# Side-chain recognition between a minibinder and a DUF7768 domain-containing protein

The target is a DUF7768 domain-containing protein, with this sequence: MESDLEKLVVIESPFKGEGYHETELNILYARACVHDSLTRGEYPYASHLFYTQDGILNDKDEKERSLGINAGISWGNLAKKTVVYQDRGISKGMEYGIKRAKEQGKEIEFRNLPNYDSFLQKAKEKVSGKDYEFKK

The starting minibinder is: MENFEGLTAKEAFAILMKAQGKHFEAYDKFMAALLGGEDDEDLKEEFRVTWVRAMNAMNAFLEAVKAQQ

Predicted starting complex, target first:
């Protein structure tokens, strides 16, 4: 019987892309990775899904700011495993997270989403429906 | 404000997932408005409130996990 502690994972996936279009695709990808992790019986945490709009949240409220900082630190310290979803490549930010996880003695597992091509088709349609103006 | 006392880790996690879903919805609405040229204060507040609720649920979940040690 696996303890709740052993189910904790940190998700590594890309965030910043070339413009808003790619960044929004990366956010949708991260949500799909969290869902995939849930179907495996894990408790996933993907930090950039909660901090994607730094400076939009009211950072002047120190109580609110401390909530996010403490939660992220606590999850990262408790999780024994980092799961890297690599369908969209491994960014420099992900490389840093992997390096830190190795230094902390975490288990590192590399994954691909089941049916990534289907995800990508649907995600591109959703992003286009929002009229994102990220033309090169 | 919310009382998470006495919840199992599994129960607290279910609350966290619901709060996370509400936060994703609020993010999507606010970002769509923002990229459309509108800095909508009501949507921004909903984004903030759902974030706070998700963080409170997350901290409660982590406390429940720690209590199992």
């Amino acid at each position: 019987m696996e303890s709740d502690l052993e189910k904790l994972v940190v998700i590594e996936s890309p965030f910043k892309g070339e413009g808003y279009h790619e960044t929004e695709l990366n956010i949708l990808y991260a949500r799909a990775c969290v869902h995939d992790s849930l179907t495996r019986g894990e408790y996933p945490y993907a930090s950039h899904l909660f901090y994607t709009q730094d400076g939009i949240l009211n950072d002047k409220d120190e109580k609110e700011r401390s909530l996010g900082i403490n939660a992220g630190i606590s999850w990262g310290n408790l999780a024994k495993k980092t799961v890297v979803y690599q369908d969209r490549g491994i960014s420099k930010g992900m490389e840093y997270g992997i390096k830190r996880a190795k230094e902390q003695g975490k288990e590192i597992e590399f994954r691909n989403l089941p049916n990534y091509d289907s995800f990508l088709q649907k995600a591109k349609e959703k992003v286009s429906g929002k009229d994102y103006e990220f033309k090169k | 404000m919310e009382n998470f006392e006495g919840l199992t880790a599994k129960e607290a996690f279910a609350i966290l997932m619901k709060a996370q879903g509400k936060h994703f919805e609020a993010y999507d609405k606010f970002m769509a408005a923002l990229l459309g040229g509108e800095d909508d204060e009501d949507l921004k507040e909903e984004f903030r409130v759902t974030w706070v609720r998700a963080m409170n649920a997350m901290n409660a979940f982590l406390e429940a996990v720690k209590a199992q040690q």

All structures and effects described here come from computation, not from experiment.

## The surface around target Y43 and W75, and the patch at Y20

The first mutant combines F13H in the binder's first helix with L62A in its second. Per the model, binding moves sharply downward from the starting design. H13 keeps the phenylalanine's contact with target Y43 but loses L38. L62 rests against target A71, S74 and W75, whereas alanine only grazes S74 and L78. Lost nonpolar contact is the likely cause, though the share of each replacement is unknown.

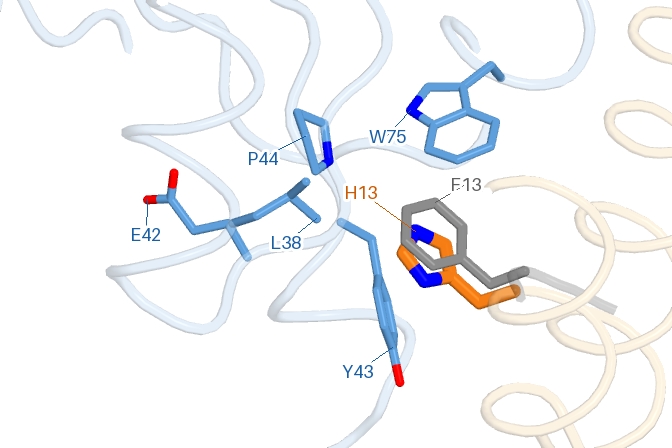
F13H beside target L38, Y43 and W75, with the old side chain gray, the new one orange and target residues blue. Each close-up shows one of several predicted models, with close polar atoms joined by dashes; some don't hold up in repeat predictions, and the text doesn't count them.

Predicted affinity for the L35Y mutant goes up, and it becomes the current lead. Leucine at this position in the first helix meets target Y20, and tyrosine keeps that contact while also reaching target Y132. The longer aromatic side chain probably covers more of this tyrosine-bearing patch.

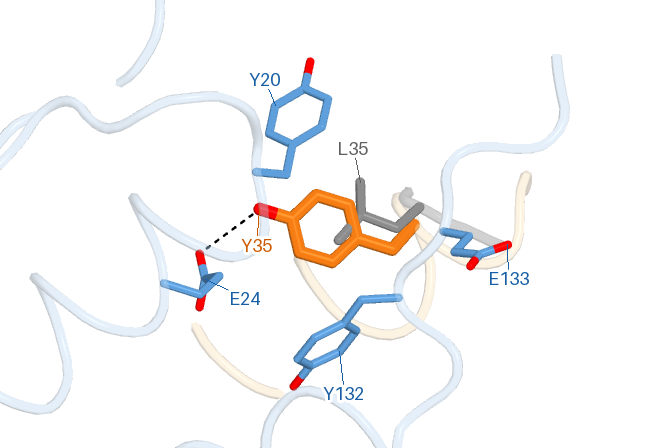
L35Y with target Y20, E24 and Y132.

The binder with F13W and N59Y is predicted to underperform the current lead. W13 adds target P44 and W75 to the existing contacts with L38 and Y43. In the second helix, Y59 extends from target A71 to L67 and N70 and hydrogen-bonds to the backbone there. These gains do not explain the result, although binder L16 loses target W75, which may reflect crowding by the new tryptophan.

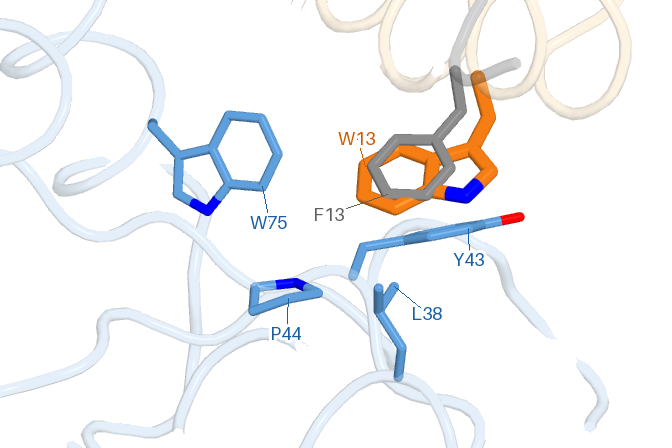
F13W with target L38, Y43, P44 and W75.

Against the target, the form with F30L and F61E performs far worse than the current lead in the model. No reliable bound arrangement emerges, so its contacts cannot be described. In the lead, F30 of the first helix only brushes target I56, while F61 of the second sits among target L8, Y43 and W75. A charge in that nonpolar site is the more plausible culprit, but the pair leaves this unresolved.

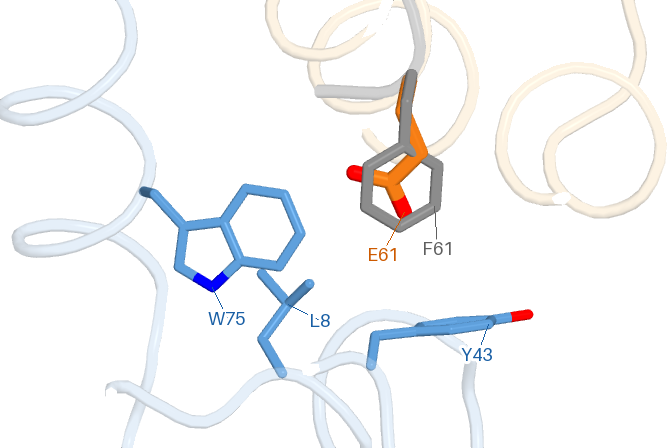
F61E, superimposed on the current lead's pose, with target L8, Y43 and W75.

After L16S and F61S, modelled binding falls far below that of the current lead. Binder L16 lies against target W75, but serine there finds no lasting partner. S61 gives up target L8 and Y43 and scarcely reaches W75. Other binder residues pick up contacts, including F13 with target W75, apparently too little to replace two large hydrophobic groups.

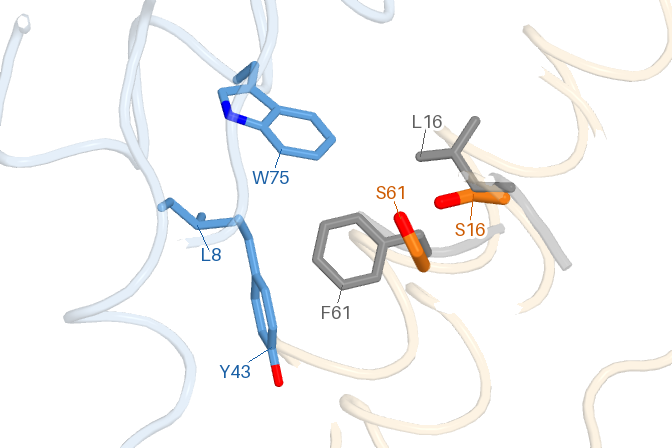
F61S and L16S with target L8, Y43 and W75.

## Along the binder's second helix

Predicted affinity for the M55E mutant drops steeply. Glutamate touches the same target residues as methionine, F50, L67 and G68, so the contacts alone do not account for the drop. The likely cost is stripping water from a carboxylate against a surface that offers no countercharge.

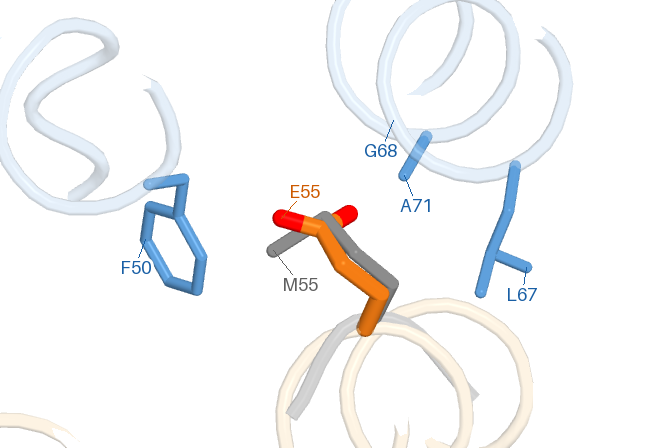
M55E with target F50, L67 and G68.

The binder with F47L and R48M roughly matches the current lead in predicted binding, and neither replacement is kept. Position 47 shifts from target I56 to L57. R48 leans on target L57 and forms a salt bridge with E64, whereas methionine only skims both. That bridge seems dispensable, unless the new leucine compensates for its loss.

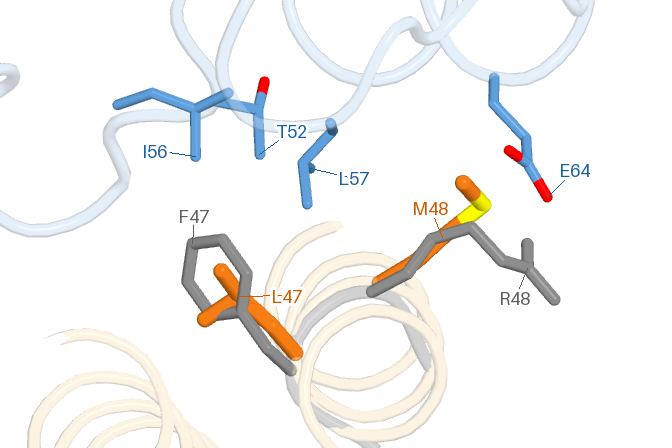
R48M and F47L with target I56, L57 and E64.

The F61M form is computed to perform worse than the current lead. Methionine retains target Y43 and W75 but loses L8. Because this replacement stands alone, it suggests that hydrophobicity is not enough here: a broad, rigid ring appears to fill the site better than a flexible chain.

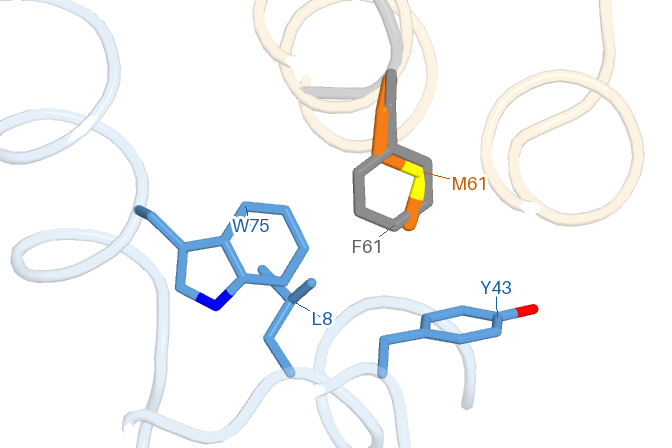
F61M with target L8, Y43 and W75.

With W51V and L62Y, binding in the model moves far downward. Binder W51 hydrogen-bonds to the backbone of target F50 and lies against F50, T52, L57, E64 and G68. Valine has no side-chain donor and keeps only a faint contact with F50. Y62 holds target S74, W75 and L78 but loses A71. Removal of the indole looks the larger disruption, although the tyrosine may contribute.

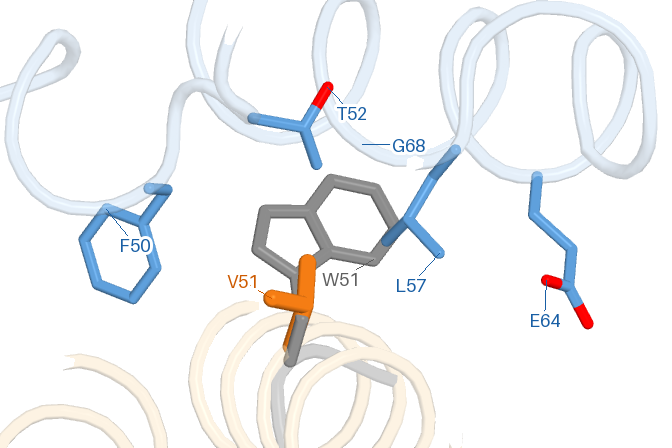
W51V with target F50, T52, L57, E64 and G68.

## The charged patch at target E24 and R31

Predicted affinity for the mutant with D28E and L62M goes down by a large margin. In the first helix, D28 forms a salt bridge with target R31 while lying near the like-charged E24. The longer glutamate pairs with target K126 and K130 instead. M62 trades target A71 and L78 for L8, and binder M17 and F24 lose target L38 and L49, respectively. The new salt bridges apparently fail to offset the disturbed packing, for which either replacement could be responsible.

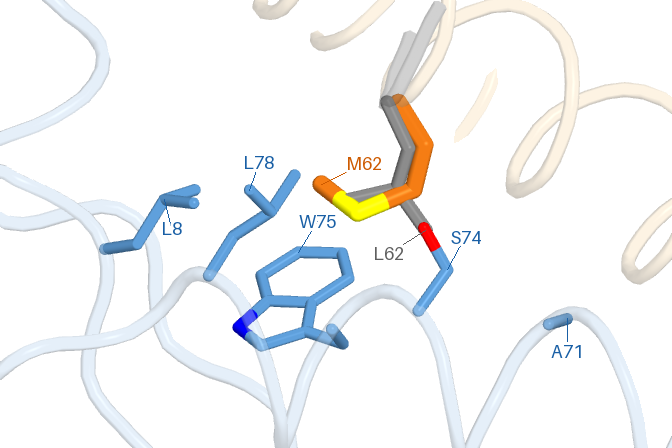
L62M with target L8, A71, S74, W75 and L78.

The binder with Y27R and F47M is expected to outbind the current lead, and it takes over, carrying both replacements forward with L35Y. In the first helix, Y27 hydrogen-bonds to target E24 and touches I27. Arginine instead forms a salt bridge with E24, despite approaching the positive target R31. In the second helix, M47 meets target T52 and L57 in place of I56. Charge pairing, a better nonpolar fit or both may supply the gain.

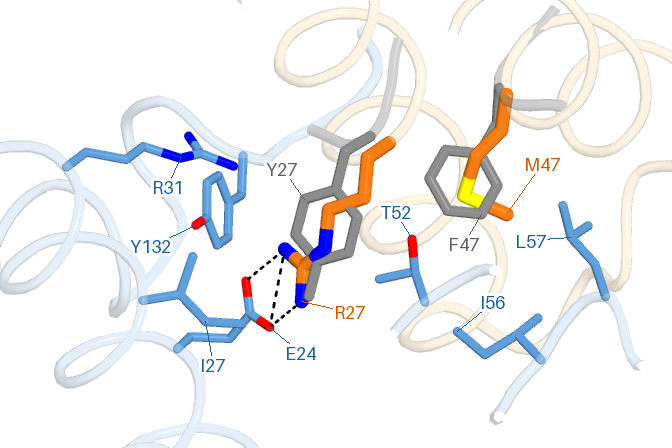
Y27R and F47M with target E24, I27, R31, T52, I56 and L57.

## Around target F50, and the edge at D4

The form with H23F and K66R performs about on a par with the current lead in the model and is not adopted. In the first helix, F23 keeps the histidine's contact with target F50 and adds T52. Near the end of the second, R66 stays against target L78 and adds a hydrogen bond to S74. The extra contacts bring no evident net benefit.

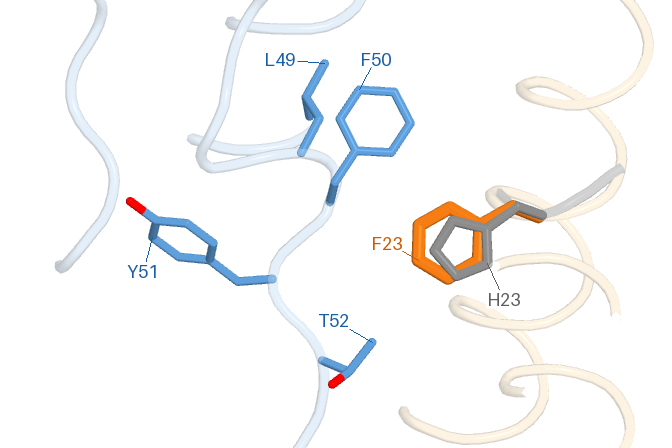
H23F with target L49, F50 and T52.

Per the model, binding after W51R moves downward relative to the current lead. Arginine preserves the hydrogen bond to the target F50 backbone, touches L57 and forms a salt bridge with D59. However, it loses the indole's packing against target F50, Q53, E64 and G68. Together with the valine mutant, this suggests that the broad ring surface matters beyond its hydrogen bond.

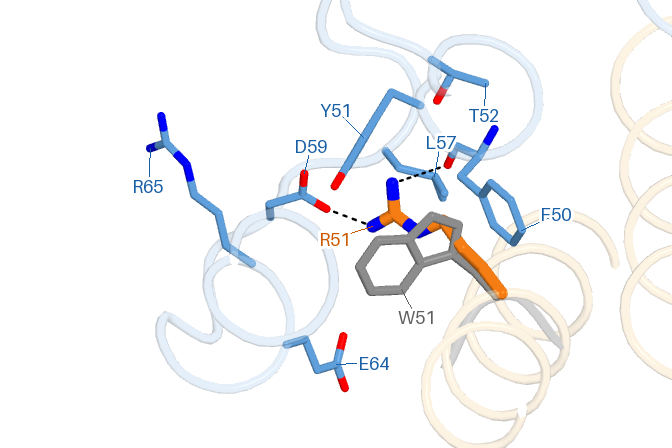
W51R with target F50, L57, D59 and E64.

Predicted affinity for the M55N mutant goes down. Methionine lies against target F50 and G68, while the shorter, polar asparagine meets L67 instead. Binder H23 and W51 also lose their packing with target F50. Since both a neutral amide and a carboxylate fare poorly, this site probably favors a nonpolar side chain.

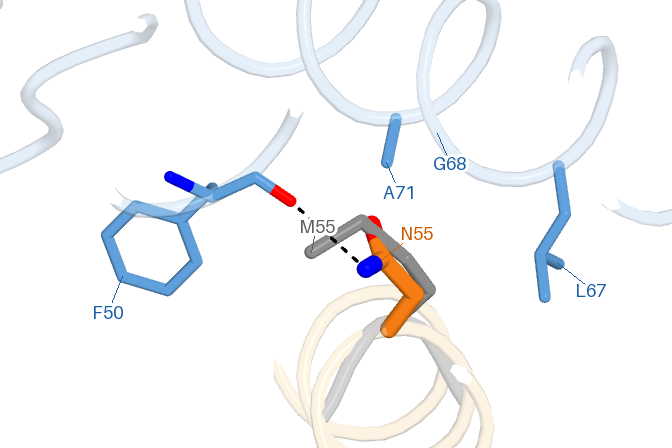
M55N with target F50, L67 and G68.

The binder with A9M, early in the first helix, is predicted to underperform the current lead. Methionine keeps the alanine's contact with target D4 and adds Y43, but binder V65 shifts from target D4 and L5 to L8. Added bulk may disturb the seating of the neighboring helix.

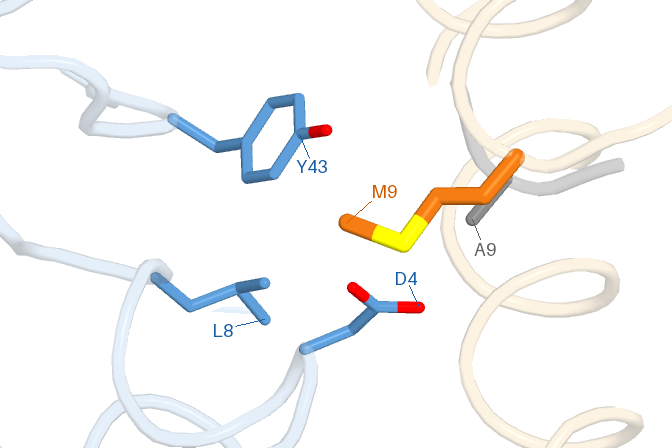
A9M with target D4, L8 and Y43.

The form with H23F alone is computed to perform about as well as the current lead, which stays unchanged. Either ring contacts target F50, although binder W51 loses its packing with that residue in the mutant. The position appears to tolerate both rings, and comparison with the earlier pair implies that K66R also has little effect.

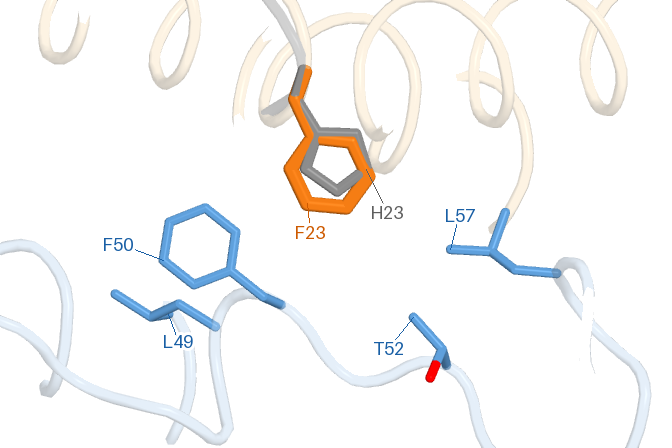
H23F with target L49, F50, T52 and L57.

## The interface as a whole

The best design carries L35Y, Y27R and F47M, and its predicted binding is far better than that of the start, with a confidently modelled interface. Its sequence is: MENFEGLTAKEAFAILMKAQGKHFEARDKFMAALYGGEDDEDLKEEMRVTWVRAMNAMNAFLEAVKAQQ

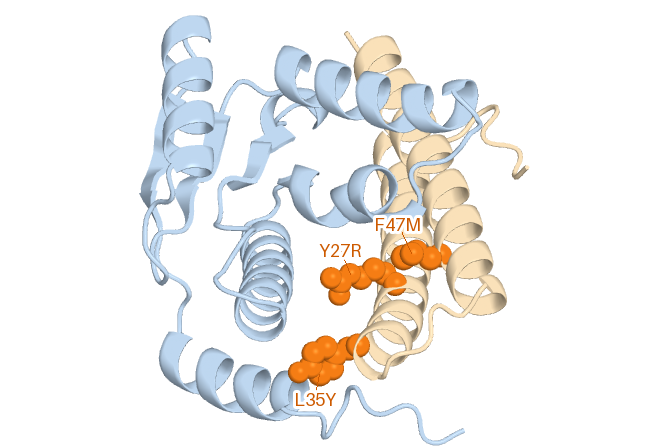
The final complex, with the target pale blue, the binder pale orange and the side chains that differ from the start as orange spheres.

The predictions favor a hydrophobic core on the binder's second helix. Single replacements support tryptophan at 51 for packing and a backbone hydrogen bond at target F50, methionine at 55 against target F50 and G68, and phenylalanine at 61 among target L8, Y43 and W75. Keeping binder F13, L16, D28 and L62 also looks prudent, though that evidence comes only from paired replacements.

Beyond this core, the model favors tyrosine at 35 beside target Y20, and arginine at 27 facing target E24 in combination with methionine at 47 against target T52 and L57. Position 23 accepts histidine or phenylalanine. The predictions disfavor small, polar or charged side chains in the core and added bulk at position 9, even where a replacement brings a new contact or salt bridge.